Side-chain swaps in a nanobody against a Deinococcus HicA family toxin

The target is a type II toxin-antitoxin system HicA family toxin from Deinococcus: MNRKAKLIAELLAFPTSMDFSDVQRVLEQHGFELRKVSGSHAIFTDGHLTLSIPTISGRVVKRTYLIQIAQALGLGGENE

The starting binder is a 117-residue nanobody (VHH): EVQLVESGGGLVQPGGSLRLSCAASGGTSRIYRMGWFRQAPGKEREFVAAISSRVDITAYADSVKGRFTISADNSKNTAYLQMNSLKPEDTAVYYCAKPNSRGGIDWGQGTLVTVSS

Here is the predicted structure of the unmutated complex.
Amino acid sequence: MNRKAKLIAELLAFPTSMDFSDVQRVLEQHGFELRKVSGSHAIFTDGHLTLSIPTISGRVVKRTYLIQIAQALGLGGENE
Amino acid sequence: EVQLVESGGGLVQPGGSLRLSCAASGGTSRIYRMGWFRQAPGKEREFVAAISSRVDITAYADSVKGRFTISADNSKNTAYLQMNSLKPEDTAVYYCAKPNSRGGIDWGQGTLVTVSS
Repeated sequence: MNRKAKLIAELLAFPTSMDFSDVQRVLEQHGFELRKVSGSHAIFTDGHLTLSIPTISGRVVKRTYLIQIAQALGLGGENE
Repeated sequence: EVQLVESGGGLVQPGGSLRLSCAASGGTSRIYRMGWFRQAPGKEREFVAAISSRVDITAYADSVKGRFTISADNSKNTAYLQMNSLKPEDTAVYYCAKPNSRGGIDWGQGTLVTVSS
């Protein structure tokens, strides 16, 4: 299983949290770039959509934001 | 308001099989992402399997890989969990799950699976 598919499968599993480095990697694999870090928030953009992602100490992203990220990446959600 | 209703649980001997169903009702949207969790008495609810039928990707907990298969019928907003080669350790209440628009998880009521001789 390649790294991209492994990260997507991890995100799909409704994790309680993911390491920020893994979240950054999956976002970059989908055309987002880290624009800046503002306090506890990491700001990503693909040129059209901007995501402000709260982190815990810049290291961890919690489930509620992972679910929102998965929706933004097209993995499916309610009312799409 | 979307409701998730699990069915298909029961008593089965070790080595047996069961198929669980989870139907989503009460909403107007198709549900492309669904999963299964389970909770044994005195333990935390744990992930079992998930599917995104939009991109045809599945994920499984290591403890069930090769024995359980998740699938979905999007036209019925229904997910299935085929459970083969069941073990006593698989005894739990199985819950269906889907993401919601608030960044959380909507849970079903659960269906009890008991694997015992």

The site combines a hydrophobic, partly helical patch around target A9, L12, A13 and F14 with the target's C-terminal tail, which runs from L75 through G76 and G77 to the polar E78, N79 and E80. The binder's CDR2 and framework cover much of the patch, CDR1 lies between patch and tail, and CDR3 reaches target F14, R63, T64 and E78. Numbering is sequential along each chain and follows no antibody scheme. All structures and binding outcomes here are computed, not measured. Each variant is made from the running best, initially the starting binder.

The first variant is A50->F, at a CDR2 alanine that rests against target L12 and F14. As modeled, the swap appears to impair binding severely. The variant has no reliable pose, so its contacts cannot be read. A likely explanation is that a methyl group fits this space while a phenyl ring crowds it, however hydrophobic the surroundings.

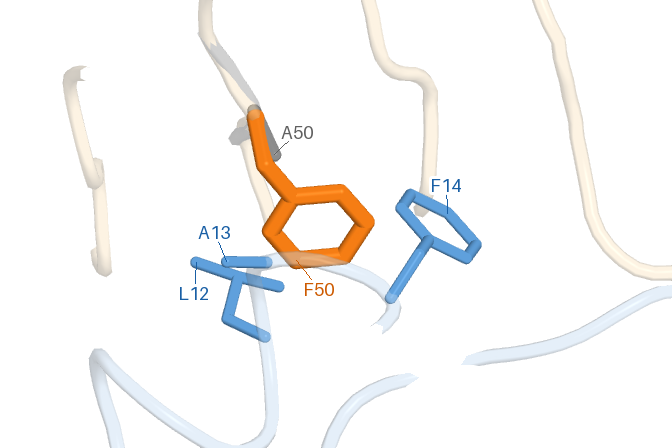
A50->F laid onto the earlier pose, with the old side chain in gray, the new one in orange and target L12, A13 and F14 in blue. Throughout, dashed lines are the polar contacts of just the one model drawn; the text follows the consensus of the predictions, so the two can differ.

M34->R changes a CDR1 methionine that only grazes target F14. In the prediction, this mutant looks like an improvement, and it becomes the running best. R34 is just as marginal to the interface, but binder Y32 gains contact with target E80, and binder P99 with target G77. The benefit may come indirectly from how the loops sit, since the arginine's own contacts do not explain it.

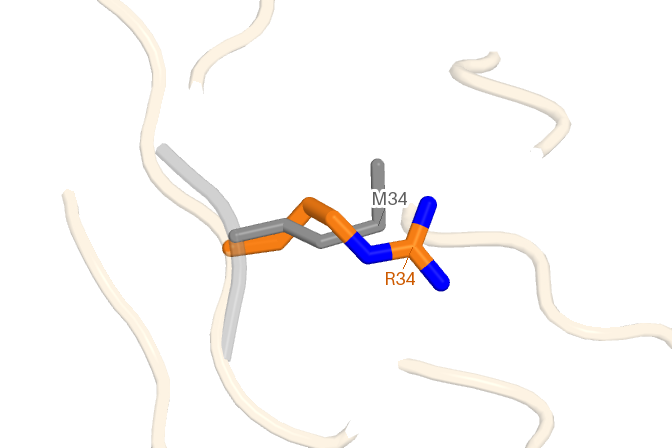
M34->R, with no target residue close enough to be drawn.

R33->W/P99->Y puts aromatic rings into CDR1 and CDR3. Binder R33 hydrogen-bonds to the backbone of target L11 and lies against L12, F14 and G76, while binder P99 meets target F14 and G77. Together the swaps sharply lower predicted affinity, leaving no dependable pose. Two large rings near target F14 may be more than the space allows, but neither swap can be blamed alone.

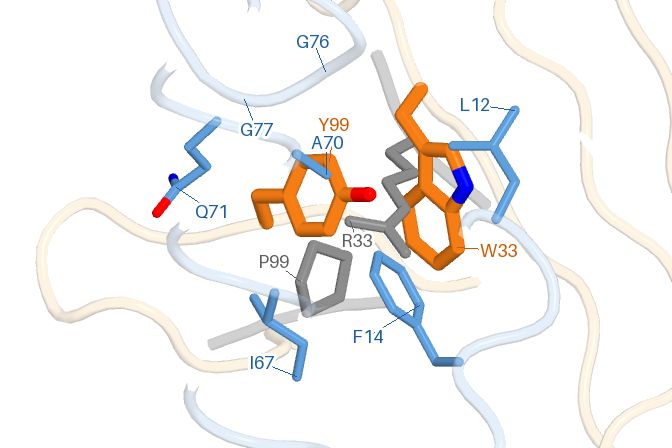
R33->W/P99->Y with target L12, F14, I67, A70, Q71, G76 and G77.

R30->P/I31->L alters CDR1 beside the tail, where binder R30 brushes target G77, E78 and E80, and binder I31 brushes E78. Against the running best, predicted binding is about a tie, and the swaps are not kept. P30 has no steady contact, and L31 skims target G77. Binder R54 loses a salt bridge to target E80, while CDR2 gains contacts such as binder I57 with target A9. In this pose, the two original side chains seem to contribute little.

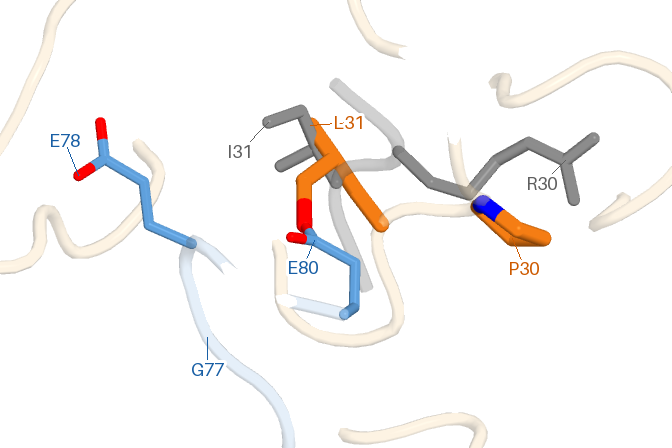
R30->P/I31->L beside target G77, E78 and E80.

I31->R/T58->W replaces two peripheral residues: binder I31 just reaches target E78, and T58, in CDR2, just reaches target L12. The change greatly decreases the binder's computed affinity, and no trustworthy pose emerges. Such faint original contacts do not explain the loss, and either swap could be responsible.

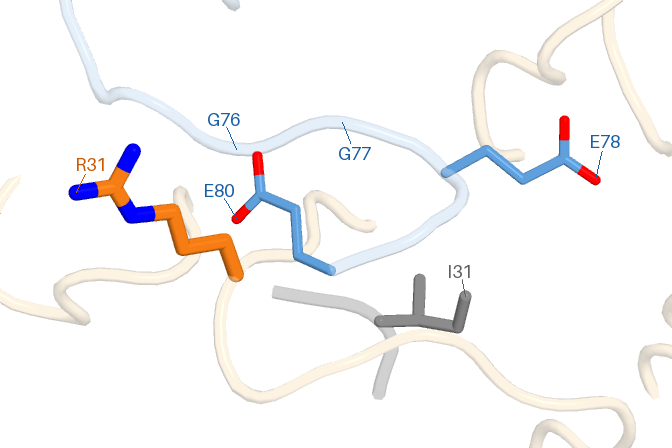
I31->R laid onto the earlier pose, near target G76, G77, E78 and E80.

A59->Y enlarges a CDR2 alanine that sits against target A9 and L12. The modeled swap appears to weaken binding drastically, and the binder cannot be placed with confidence. As at position 50, the target helix probably comes too close to leave room for an aromatic ring.

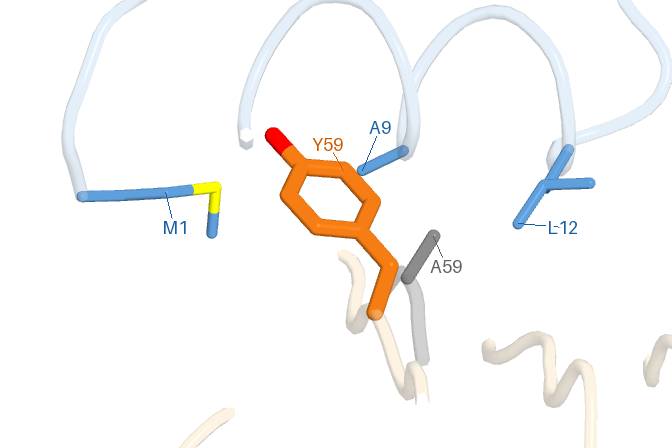
A59->Y with target M1, A9 and L12.

G35->M adds a side chain to a CDR1 glycine in glancing contact with target F14. This mutant looks like a long step backward in predicted binding, with no convincing pose. Methionine may crowd the surface that receives F14, or it may disturb the nanobody's own packing.

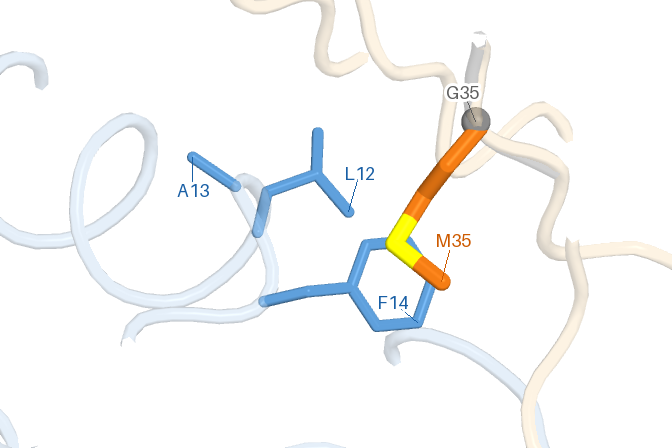
G35->M laid onto the earlier pose, near target L12, A13 and F14.

Y32->W/S101->N changes a CDR1 tyrosine that leans on target E80 and a CDR3 serine whose backbone hydrogen-bonds to target E78. The pair leaves expected affinity about unchanged and is not carried forward. W32 and N101 keep those same contacts, plausibly because one ring can stand in for another and a backbone bond needs no particular side chain. Nearby, binder R33 trades its contacts with target L11 and L12 for one with L75.

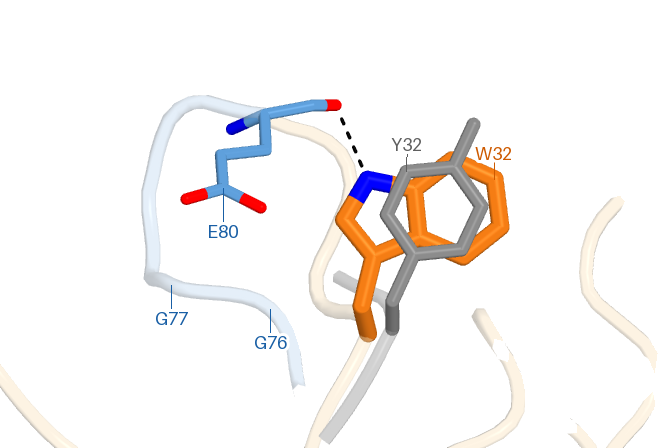
Y32->W beside target G76, G77 and E80.

R33->Y/D56->G replaces the arginine that bonds to the backbone of target L11 and touches L12, F14 and G76, along with a CDR2 aspartate that has no steady target contact. In predicted binding, the advantage goes to the variant by a wide margin. It becomes the running best, carrying both swaps along with R34.

Binder Y33 still touches target L12, F14 and G76, but now hydrogen-bonds to the backbone of L12 and pairs its own backbone with that of G76. The pose shifts: binder S29 and R30 engage target E78, while binder Y32 leaves target E80 and binder F37 leaves target F14. Tyrosine plausibly suits this spot by offering the hydrophobic patch a ring with a polar tip. G56 makes no steady contact, but it could affect the shape of CDR2, so the credit belongs to the pair.

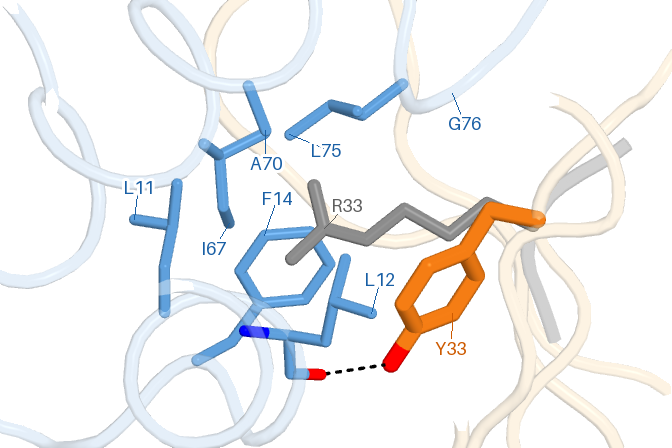
R33->Y among target L11, L12, F14, I67, A70, L75 and G76.

Y32->D acts on a tyrosine that, in the shifted pose, lies along target G76 and G77 and shares a backbone hydrogen bond with G76. This single change greatly decreases predicted affinity. D32 pairs with the backbone of target G77 instead, and the backbone bonds from binder R30 to target E78 and binder Y33 to target G76 disappear. The ring probably helps hold the flexible tail in register, and a negative charge may also be unwelcome near the tail's glutamates.

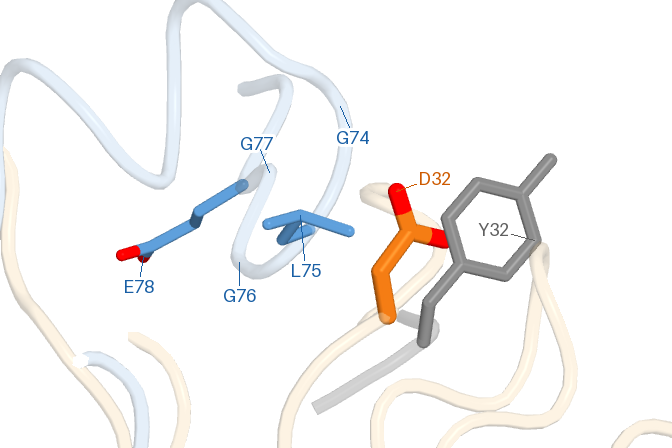
Y32->D beside target G74, L75, G76, G77 and E78.

Y32->N/Y33->V removes both CDR1 rings, the first lying on target G76 and G77 and the second spanning target L12, F14 and G76. In the model, this appears to damage binding badly, and no pose is reliable. The smaller side chains probably cannot connect patch and tail, though their separate effects are unknown.

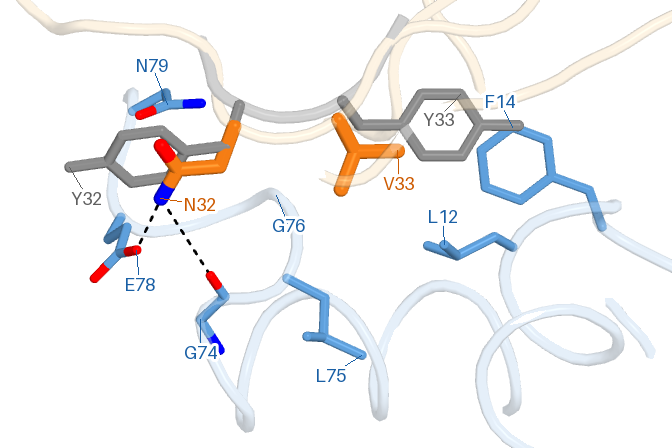
Y32->N/Y33->V with target L12, F14, G74, L75, G76, E78 and N79.

R30->Q/Y32->I changes the arginine that now holds target E78 through a salt bridge and a backbone hydrogen bond, plus the tyrosine on target G76 and G77. The mutant looks like a major setback in computed binding. Q30 only skims the tail, and I32 touches target G76 without the backbone bond. Binder Y33 also loses its bond to G76, and binder A50 and S52 come away from target L12. A looser hold on the tail may unsettle the patch as well.

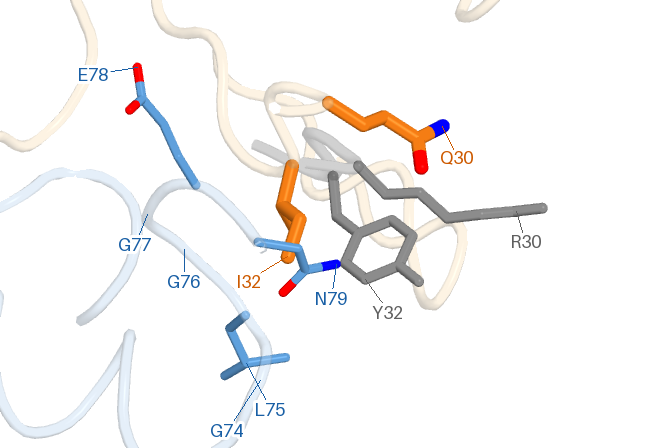
R30->Q/Y32->I along target residues G74 through N79.

R30->S/S52->N also replaces the arginine on target E78, together with a CDR2 serine that touches target L12 and hydrogen-bonds to the backbone of L75. These swaps lower predicted affinity. S30 merely brushes target G77, while N52 keeps the L12 contact without the hydrogen bond. Binder Y32 leaves target G76 and G77, and both it and Y33 pair with the backbone of target L75. The tail appears to slip into a less favorable register, which either swap could cause.

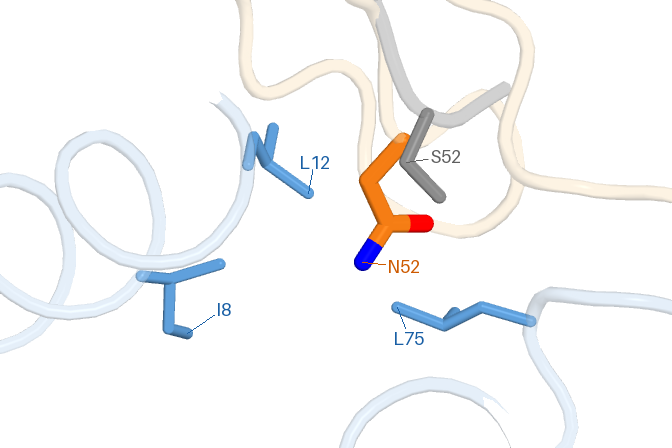
S52->N with target I8, L12 and L75.

R54->L/P99->S alters a CDR2 arginine that grazes target G74 and the CDR3 proline seated against target F14 and Q71. The predicted comparison strongly favors the running best, and the variant has no dependable pose. Losing proline's nonpolar ring and backbone rigidity is a plausible cause, but a contribution from L54 cannot be excluded.

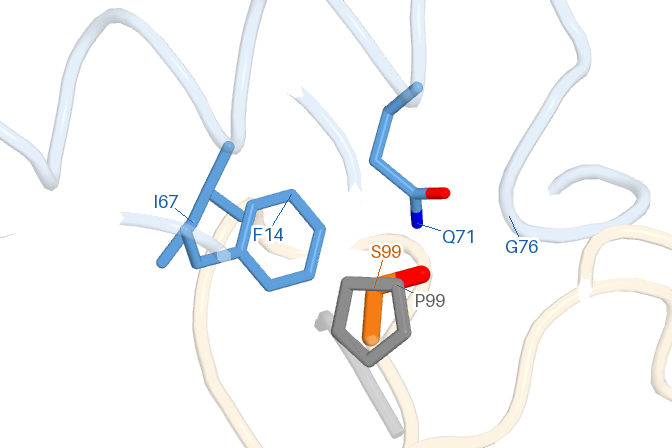
P99->S laid onto the earlier pose, near target F14, I67, Q71 and G76.

R30->Y/Y33->G exchanges the salt-bridge partner of target E78 for a ring and removes the side chain lying on target L12, F14 and G76. The change steeply decreases modeled affinity, with no credible pose to inspect. Glycine probably leaves a gap over the patch, and tyrosine cannot supply arginine's charge, so both swaps may contribute.

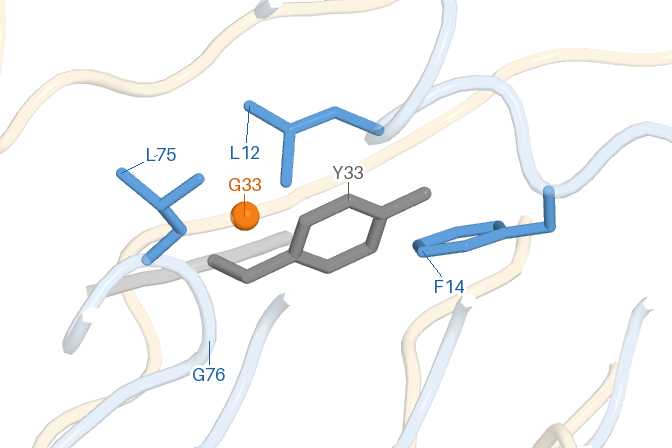
Y33->G with target L12, F14, L75 and G76.

I31->A/Y32->R changes two neighbors facing target G76 and G77, which the isoleucine touches lightly and the tyrosine closely, with a backbone bond to G76. As modeled, the pair appears to impair binding heavily. A31 has no steady contact, while R32 meets target G77 and forms a salt bridge with E78. The backbone bonds from binder positions 32 and 33 to target G76 are gone, as is the contact between binder A50 and target L12. The new charge pair apparently cannot make up for those losses.

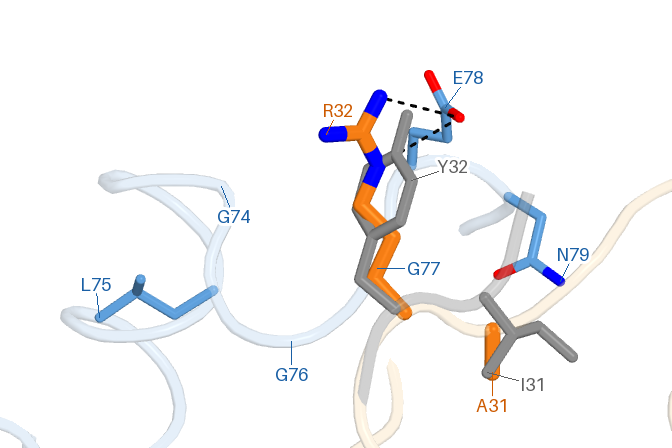
I31->A/Y32->R along target residues G74 through N79.

The best design overall carries M34->R/R33->Y/D56->G and is predicted to bind far better than the start, with a confidently modeled interface: EVQLVESGGGLVQPGGSLRLSCAASGGTSRIYYRGWFRQAPGKEREFVAAISSRVGITAYADSVKGRFTISADNSKNTAYLQMNSLKPEDTAVYYCAKPNSRGGIDWGQGTLVTVSS

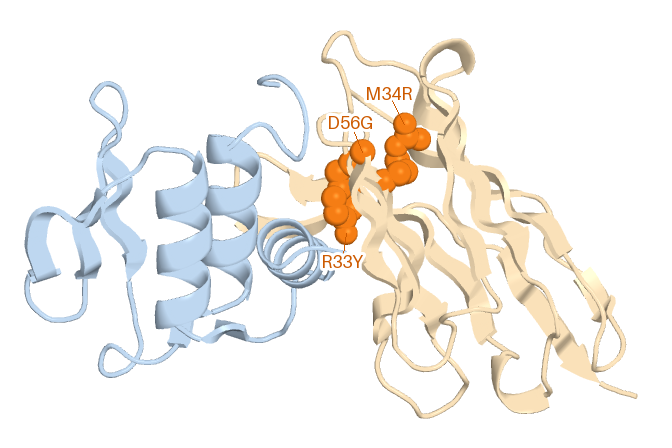
The final complex, with the target in pale blue, the binder in pale orange and the side chains that differ from the start as orange spheres.

The predictions favor a binder that fits closely over target L12 and F14 while holding the tail by its backbone. Binder Y33 links the two regions, with an aromatic ring for the patch and a backbone bond to target G76. Position 32 does best with a ring to lie along the tail, and R30 adds a positive charge and a backbone bond at target E78. Tryptophan at 32 and proline at 30 are tolerated in paired swaps in the earlier pose, but are untested in the final one. R34 and G56 belong to the favored design too, although R34 seems to act indirectly and G56 is never tested alone.

Around this core, the models favor small residues at binder positions 35, 50 and 59. They retain S52 for its hydrogen bond to target L75, and P99 against target F14 and Q71. Hydrophobic binder residues F47, V55, I57 and I105 add to the modeled interface, though no variant probes them. The changes to avoid are added bulk where the binder meets the patch closely, removal of either CDR1 ring, and swaps that give up the backbone pairing with target G76, even in exchange for a new salt bridge.